# A nanobody at the acidic surface of RraB

The target was ribonuclease E inhibitor RraB from Flavobacteriaceae, possibly a single domain of the protein. Its binding site combined a helix, neighbouring strands and several loops, with acidic side chains surrounding patches of nonpolar surface.

Target sequence: MKLIDKSTILEVFEDIRQKGEWDINRELLYGYFFLDENRQKLKTVGDNLKKNGYTFVDIFKAESEENEKAEMYYLHIEKVEIHSVDSLFERNIEFYKVAEKFGINSYDGFDIGDV

Starting binder, a 122-residue nanobody: QVQLQESGGGLVQAGGSLRLSCAASGTLLSSNSAGWYRQAPGKEREFVATISRRGRTNYADSVKGRFTISRDNAKNTVYLQMNSLKPEDTAVYYCAVLNYRVGLTSRTWNYWGQGTQVTVSS

Predicted complex (target, then binder):
């Protein structure tokens, strides 16, 4: 299973600090993305996570490069949080396990934005 | 793939106004923080304005009170209204999507447009 490691998260945090756009130590908006061909599975995951304090943002078609093998969709959920490198790594581990539990093709990482 | 296209730049006399537009495709601006940056020749790119996913705006001190960032989610477009322009505002203005997106197969730190030139004559 492919994993977003701590060194990658550290690089993201350092880039944010260097650019000075946001204070990485305060609340920021963290988005999380699950990828699957079955929209209903994604909706089930999203509804489950809503009960745990996440906002269900959207399910949208993933961009396809060439001939379609199957249409893929992203589930986008988000939460306003404060993270360290360690806590975000642990959150990614949690969501890898959520994807496995619900038979989702993959948990495809996160984004970080301002509130 | 995300693409950002700026428009609305040009030549204007000091004290004048311009409105820049940034049309996005391949992403929803309502799902992202967006912003405007500018770069004069030989200088580092500098922050101008941002609008967060939830609509909070932030401005560089040098433009506060003169520039206004806004977003039209129905048109997937972000704007920069620039009033009371000064020669010091002369630069290439870049639209940006400000998401540090880290996926399993790719890592994208920010998306940038190609830029639009703003020239303010004295």
């Amino acid at each position: 299973m492919k994993l977003i490691d701590k060194s990658t998260i550290l690089e993201v945090f350092e880039d944010i600090r260097q650019k000075g756009e946001w204070d990485i130590n305060r609340e920021l908006l963290y988005g999380y993305f699950f990828l699957d061909e079955n929209r209903q599975k994604l909706k089930t995951v999203g509804d489950n996570l809503k009960k745990n304090g996440y906002t269900f943002v959207d399910i949208f078609k993933a961009e396809s490069e060439e001939n379609e093998k199957a249409e893929m969709y992203y589930l986008h959920i988000e939460k306003v949080e404060i993270h360290s490198v360690d806590s975000l790594f642990e959150r990614n581990i949690e969501f890898y396990k959520v994807a496995e539990k619900f038979g989702i093709n993959s948990y495809d990482g996160f984004d970080i934005g301002d509130v | 793939q995300v693409q950002l296209q700026e428009s609305g730049g040009g030549l204007v006399q000091a004290g004048g106004s311009l409105r820049l537009s940034c049309a996005a495709s391949g992403t929803l601006l309502s799902s992202n923080s967006a912003g405007w940056y500018r770069q004069a020749p030989g200088k580092e790119r500098e922050f101008v304005a941002t609008i967060s996913r939830r609509g909070r705006t932030n401005y560089a001190d040098s433009v506060k009170g003169r520039f206004t960032i806004s977003r039209d989610n129905a048109k997937n477009t972000v704007y920069l209204q620039m009033n009371s322009l000064k020669p010091e505002d002369t630069a290439v203005y870049y639209c940006a999507v400000l998401n540090y997106r880290v996926g399993l197969t790719s890592r994208t730190w920010n998306y940038w447009g190609q830029g639009t030139q703003v020239t303010v004559s004295s």

Numbering runs sequentially along each chain and follows no antibody scheme. All structures and binding outcomes here were computed, and only experiments could confirm them.

In the starting model, binder Y100 in CDR3 lay against target V12, I16 and W22. The backbones of binder Y100 and V102 hydrogen-bonded to those of target I112 and F110, while CDR2 reached the target's C-terminal D114 and V115. Every replacement below is in the binder, and each variant was built on the running best and compared with it.

## Across the binding loops

The first variant combined S52A and R54M in CDR2 with Y100V in CDR3, and it scored below the starting design. No reliable pose emerged. Alanine lacked the hydroxyl of S52, which had hydrogen-bonded to the backbone of target V115, and methionine removed a positive charge beside that residue. Valine could offer neither tyrosine's broad ring nor its hydrogen bond to target E21. Any of these could have contributed.

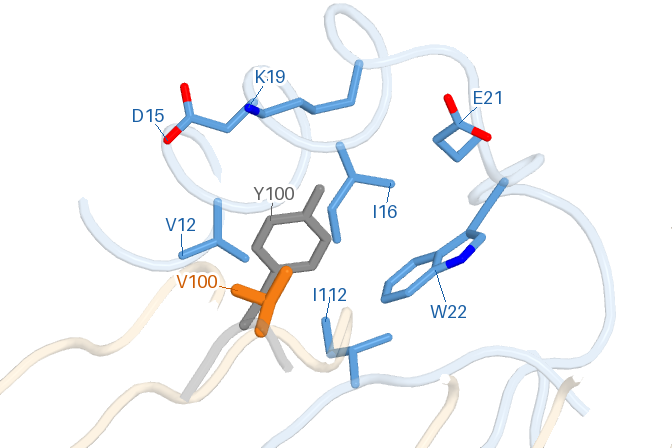
Y100V beside target V12, I16, E21 and W22, with the old side chain in gray, the new one in orange and target residues in blue, as in all the close-ups. Throughout, dashed lines are the polar contacts of just the one model drawn; a bond that most other predictions lack is treated as absent in the text.

L28D, in CDR1, scored about level with the starting design. Neither leucine nor aspartate made steady contact with the target, which probably explains why such a different side chain mattered so little.

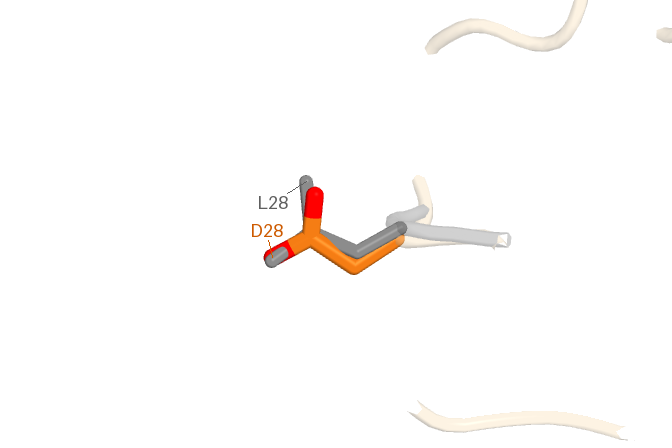
L28D, with the old binder laid onto the new pose and no target residue close enough to draw.

## The rim at target E21 and W22

N110H, late in CDR3, scored far above the starting design and became the running best. Asparagine had only grazed target K19, whereas histidine hydrogen-bonded to target E21 and packed against both E21 and W22. A ring that can also donate a hydrogen bond seemed well suited to a spot where a carboxylate adjoined an aromatic side chain. Elsewhere, binder R101 gained a hydrogen bond to the backbone of target F110, and binder R53 lost its salt bridge to target D111.

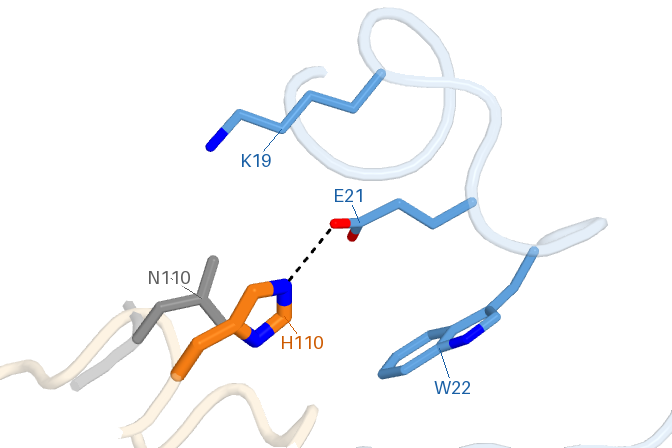
N110H with target K19, E21 and W22.

## CDR2 and the target's C-terminal end

Replacing three CDR2 residues, S52D, R53N and R56T, gave a variant that scored below the running best. Binder R53 and R56 had formed salt bridges with target E78 and D114, and S52 had bonded to the backbone of target V115. All three links vanished, and the pose shifted, bringing CDR1 against target E21, W22 and D114. Removing two positive charges and adding a negative one plausibly suited this acidic region poorly.

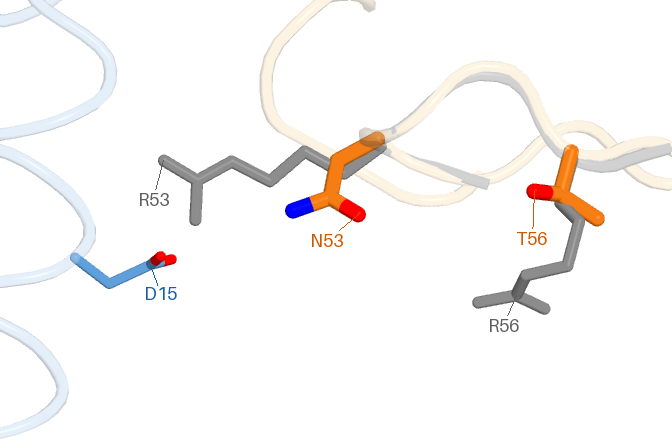
R53N and R56T with target D15, the old binder laid onto the new pose.

A variant carrying S33H, S52E and Y100E scored far below the running best and had no dependable pose. Binder S33 had only brushed target D114, and S52 had bonded to the target's terminal backbone. Glutamate at 100 put a negative charge where tyrosine had covered nonpolar surface and hydrogen-bonded to target D15 and E21. That was a likely mismatch, although it was not tested alone.

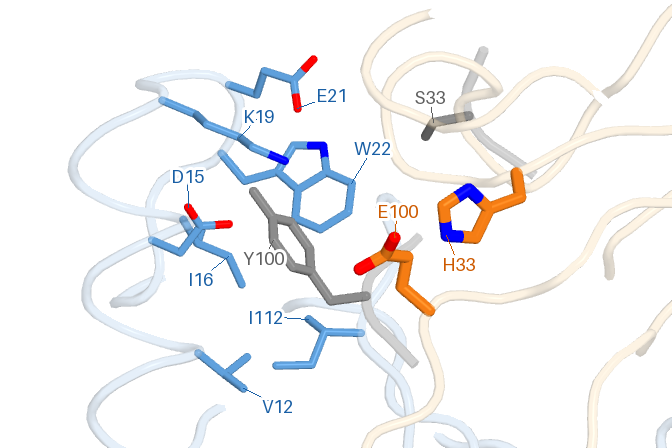
Y100E and S33H with target V12, D15, I16, E21 and W22.

## CDR3 along the target's strand and helix

With R54K, L104N and R107Y together, the design scored far below the running best, and its placement was uncertain. Binder R54 had contacted target V115, L104 had packed on target D108, and R107 had bonded to T8 and E11 on the target's helix. The variant changed a cation's shape, made a nonpolar residue polar and removed a charge, and these effects could not be separated.

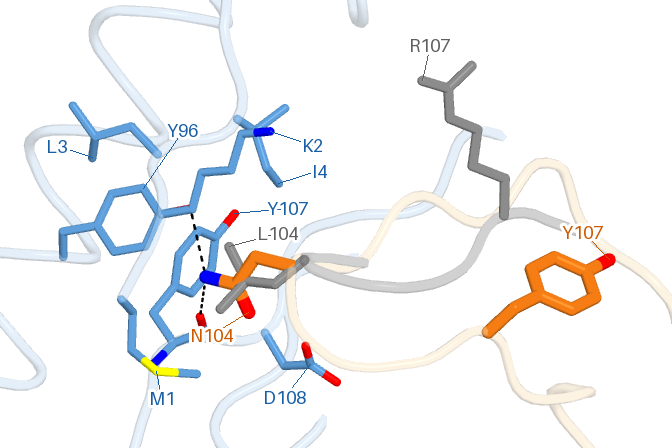
L104N and R107Y near target K2, L3, I4 and D108.

The combination of L98Y, G103S and L104D scored far below the running best. Binder residue 98 traded packing on target W22 for packing and a hydrogen bond at target E21, and serine at 103 settled against target D108. Aspartate at 104 touched target K2, but it lost leucine's contacts with D108 and placed a like charge close to it. Repulsion may have outweighed the new contacts.

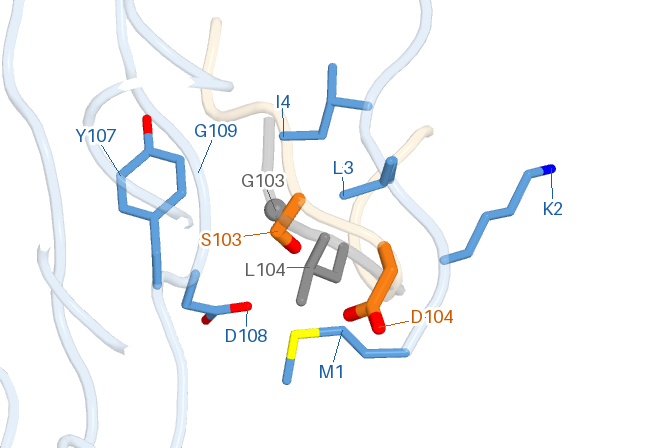
L104D and G103S near target K2, I4, D108 and G109.

R53L, N99K and R101L together scored about the same as the running best, which was retained. Leucine at 53 gave up the salt bridge to target E78 and packed on target V115. Leucine at 101 still touched target D111 but lost arginine's packing on target F33 and its polar bonds, including a salt bridge to target D108. Lysine at 99 turned a hydrogen bond with D111 into a salt bridge, perhaps offsetting those losses.

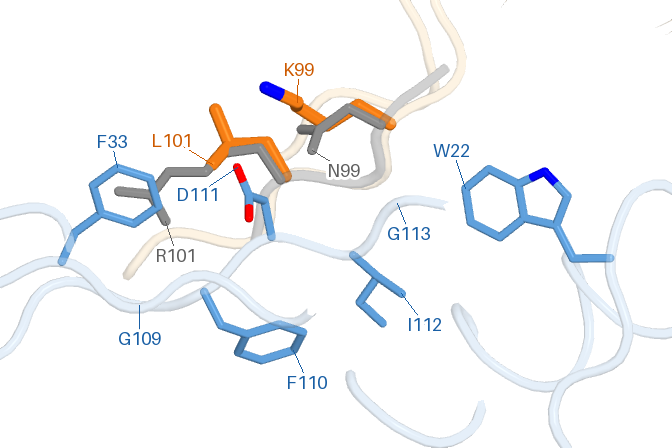
R101L and N99K with target F33, F110, D111 and I112.

R101K alone scored far below the running best and yielded no trustworthy pose. Lysine kept the charge but lacked the flat guanidinium group, which can donate several hydrogen bonds at once. Arginine had bonded to the backbones of target D108 and F110 while packing on target F33. Charge alone was evidently insufficient, yet leucine had been tolerated alongside two other replacements, so the need for arginine seemed to depend on its surroundings.

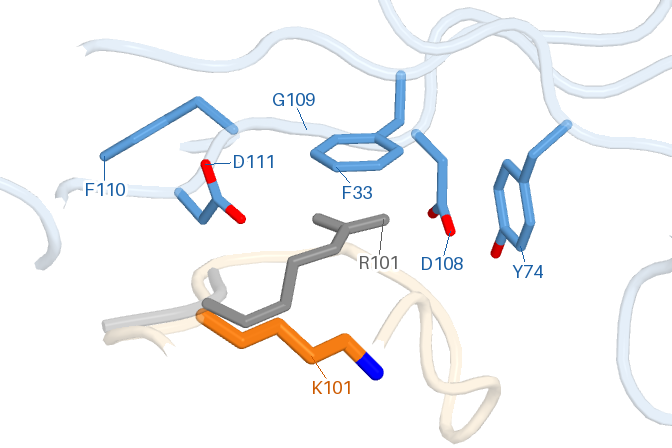
R101K with target F33, Y74, D108, F110 and D111.

W109T left the design scoring level with the running best and was not carried forward. Tryptophan had packed on target V12, whereas threonine only skimmed target D15 and K19, and binder Y100 lost its hydrogen bond to D15. Despite its size, the tryptophan apparently contributed little to predicted binding.

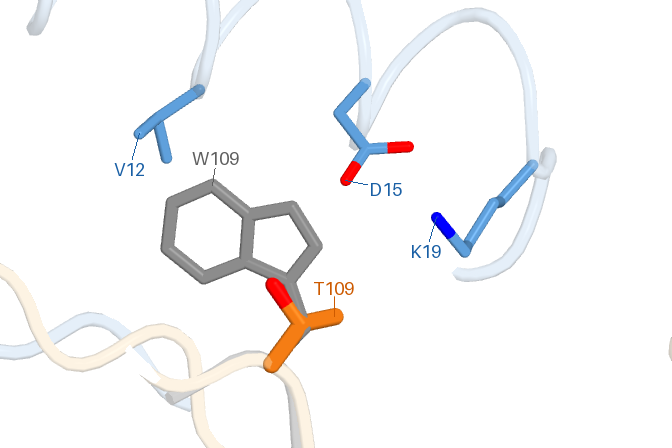
W109T with target V12, D15 and K19.

The variant with L98D, Y100F and R101N scored far below the running best, without a convincing pose. Aspartate replaced a leucine that had rested on target W22, and asparagine was much shorter than the arginine that had reached target F33 and D108. Phenylalanine preserved the ring at 100 but not the hydroxyl available to target D15 and E21. The hydroxyl's own worth remained unknown.

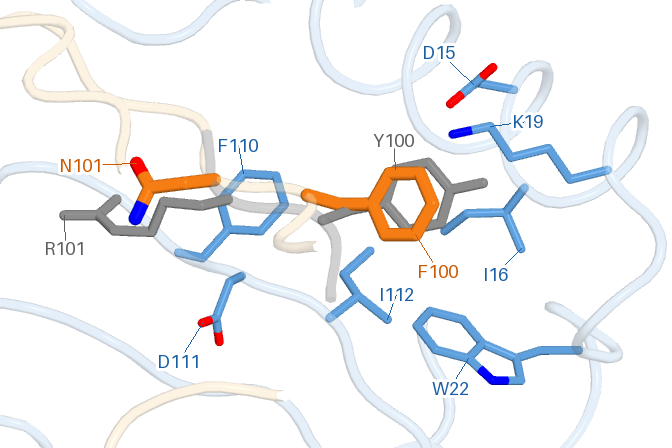
Y100F and R101N with target D15, I16, W22, F110 and D111.

Y100L, V102T and G103E together scored far below the running best, again leaving the pose unresolved. Leucine removed the aromatic ring at 100, and threonine brought a hydroxyl to where valine had packed on target I4, V12 and F110. Glutamate added bulk and negative charge where glycine had sat near target D108. Each could have disturbed the stretch of CDR3 that paired with the target's backbone.

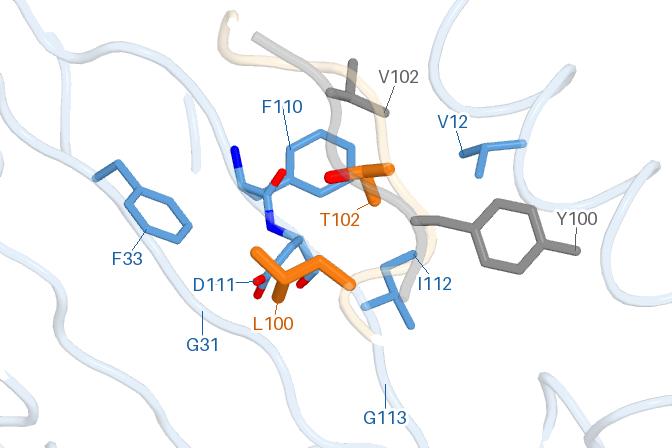
Y100L and V102T with target V12, F33, F110 and I112, the variant laid onto the earlier design's pose.

## CDR1 and CDR2 around target W22 and D114

S33D, in CDR1, scored far above the running best and took its place. Serine had made only glancing contact with target D114. Aspartate packed on target W22 and hydrogen-bonded to the backbone of D114, while binder Y37, F47 and T50 gained packing on target E21. An added acid might have been expected to repel this surface, but a backbone NH can donate to a carboxylate whatever the charge of its own side chain. That bond and the closer framework fit probably outweighed a few contacts lost elsewhere.

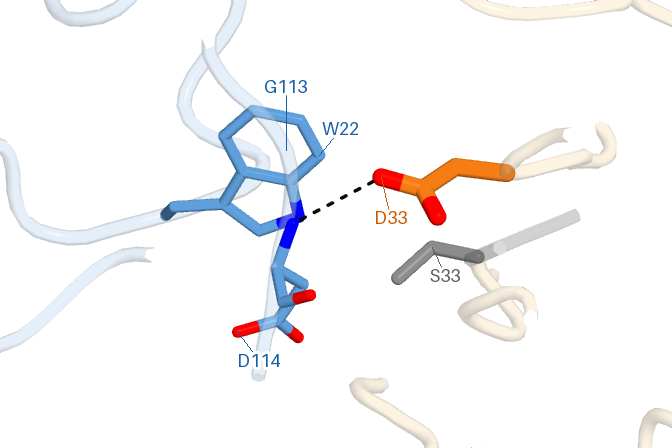
S33D with target W22, G113 and D114.

R54W scored far below the new running best. By this stage, binder R54 packed on target L29 and V115 and formed a salt bridge with target E78. Tryptophan kept none of these contacts and only grazed target D15 in a shifted pose, in which binder Y37 and T50 lost contact with target E21. The rigid, neutral ring seemed unable to stand in for a long, flexible cation.

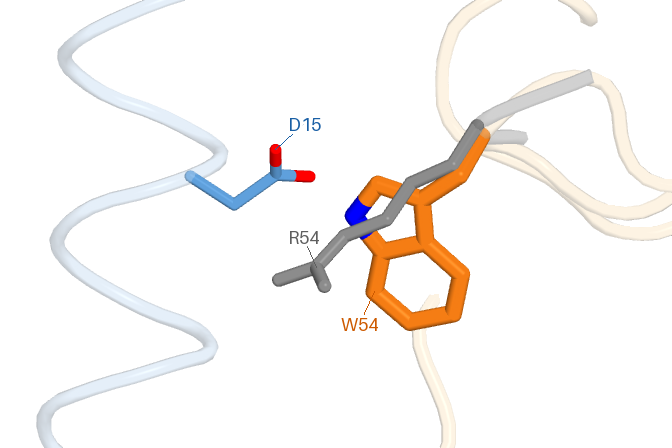
R54W with target D15, the old binder laid onto the new pose.

## The flanks of CDR3

Together, L98I, G103T and R107V scored above the running best, and all three were carried forward. Isoleucine at 98 kept the packing on target W22, though not on E21, and threonine at 103 packed on target D108 where glycine had hardly touched. Valine at 107 gave up a salt bridge to target D15 and only brushed the helix. Binder Y100 regained its hydrogen bond to D15, and binder L104 came to rest on target K2 and L3. The loop may have fitted better overall, but no single replacement could be credited.

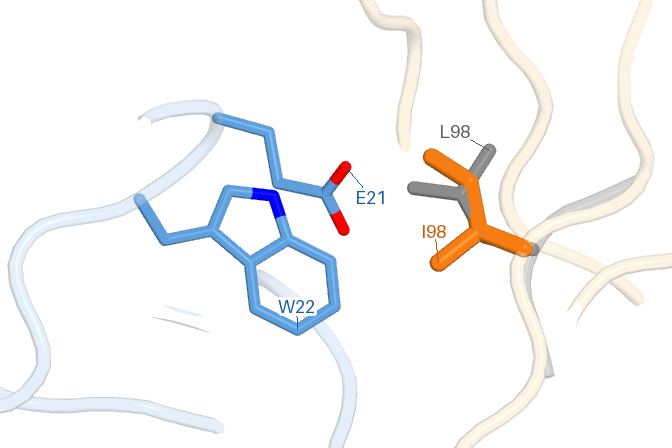
L98I with target E21 and W22.

V107Y scored below the running best. Tyrosine packed on target T8, which valine had scarcely reached, and binder Y100 and V102 gained packing, while binder T103 lost its contact with target D108. These contacts did not clearly explain the decline.

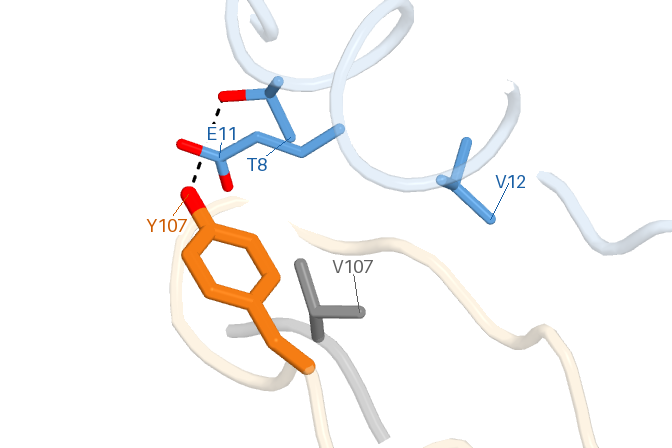
V107Y with target T8, E11 and V12.

## The CDR2 arginines

The R54V variant scored below the running best. Valine lost the salt bridge to target E78 and the packing on target L29, and it barely reached target V115. Binder S52 also lost its hydrogen bond to the V115 backbone. As with tryptophan, the result suggested that this position benefited from arginine's combination of reach and charge.

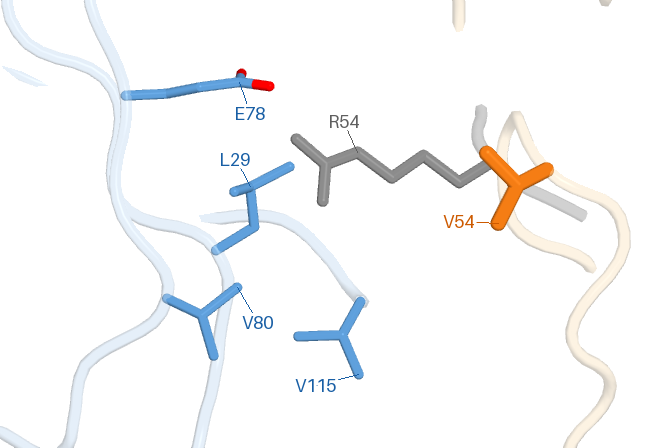
R54V with target L29, E78, V80 and V115.

R56K scored on a par with the running best, so arginine stayed. Lysine reproduced the salt bridge to target D114, the packing on target V115 and the proximity to positively charged target R26. Here, unlike at binder position 101, either cation seemed to serve.

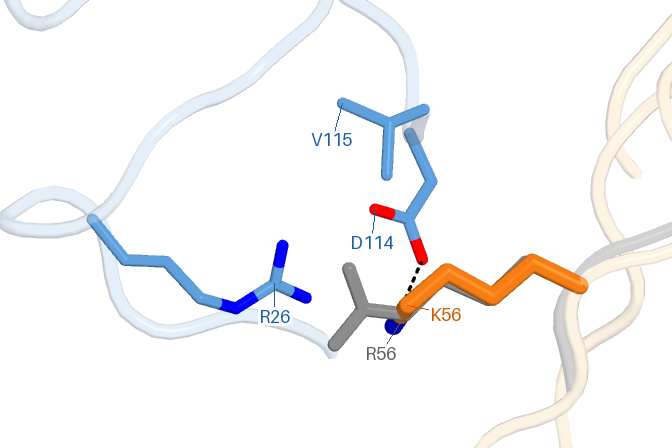
R56K with target R26, D114 and V115.

## What the target wants from a binder

The overall best design carried S33D, L98I, G103T, R107V and N110H. It scored far above the start, and its interface was predicted with confidence.

Final sequence: QVQLQESGGGLVQAGGSLRLSCAASGTLLSSNDAGWYRQAPGKEREFVATISRRGRTNYADSVKGRFTISRDNAKNTVYLQMNSLKPEDTAVYYCAVINYRVTLTSVTWHYWGQGTQVTVSS

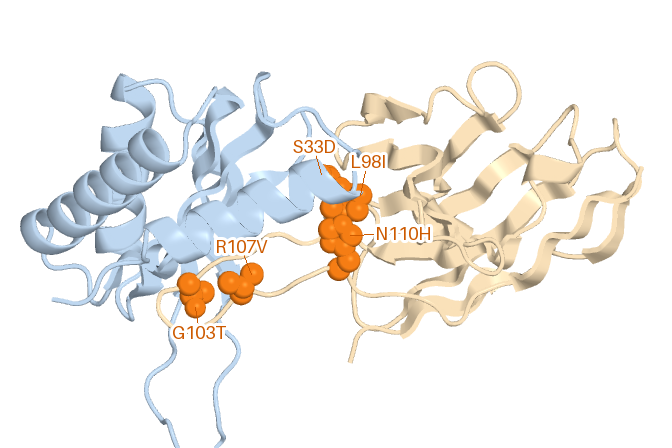
The final complex, with the target in pale blue, the binder in pale orange and side chains that differ from the start as orange spheres.

The predictions favored a CDR3 that paired its backbone with target F110 and I112. Binder Y100 covered target V12, I16 and W22 and bonded to D15 and E21, with the nonpolar binder V102 and L104 packing alongside. Every variant replacing one of these three scored lower, although none was replaced alone.

The clearest predicted gains came from histidine at binder 110, bonding to target E21, and aspartate at binder 33, meeting the backbone of target D114. Arginine was preferred to lysine at binder 101 and to tryptophan or valine at binder 54, while binder 56 accepted either cation and positions 28 and 109 tolerated the replacements tried. The models argued against tyrosine at binder 107 and, less directly, against stripping positive charge from CDR2 or placing acids beside the target's carboxylates at binder 52, 100, 103 and 104.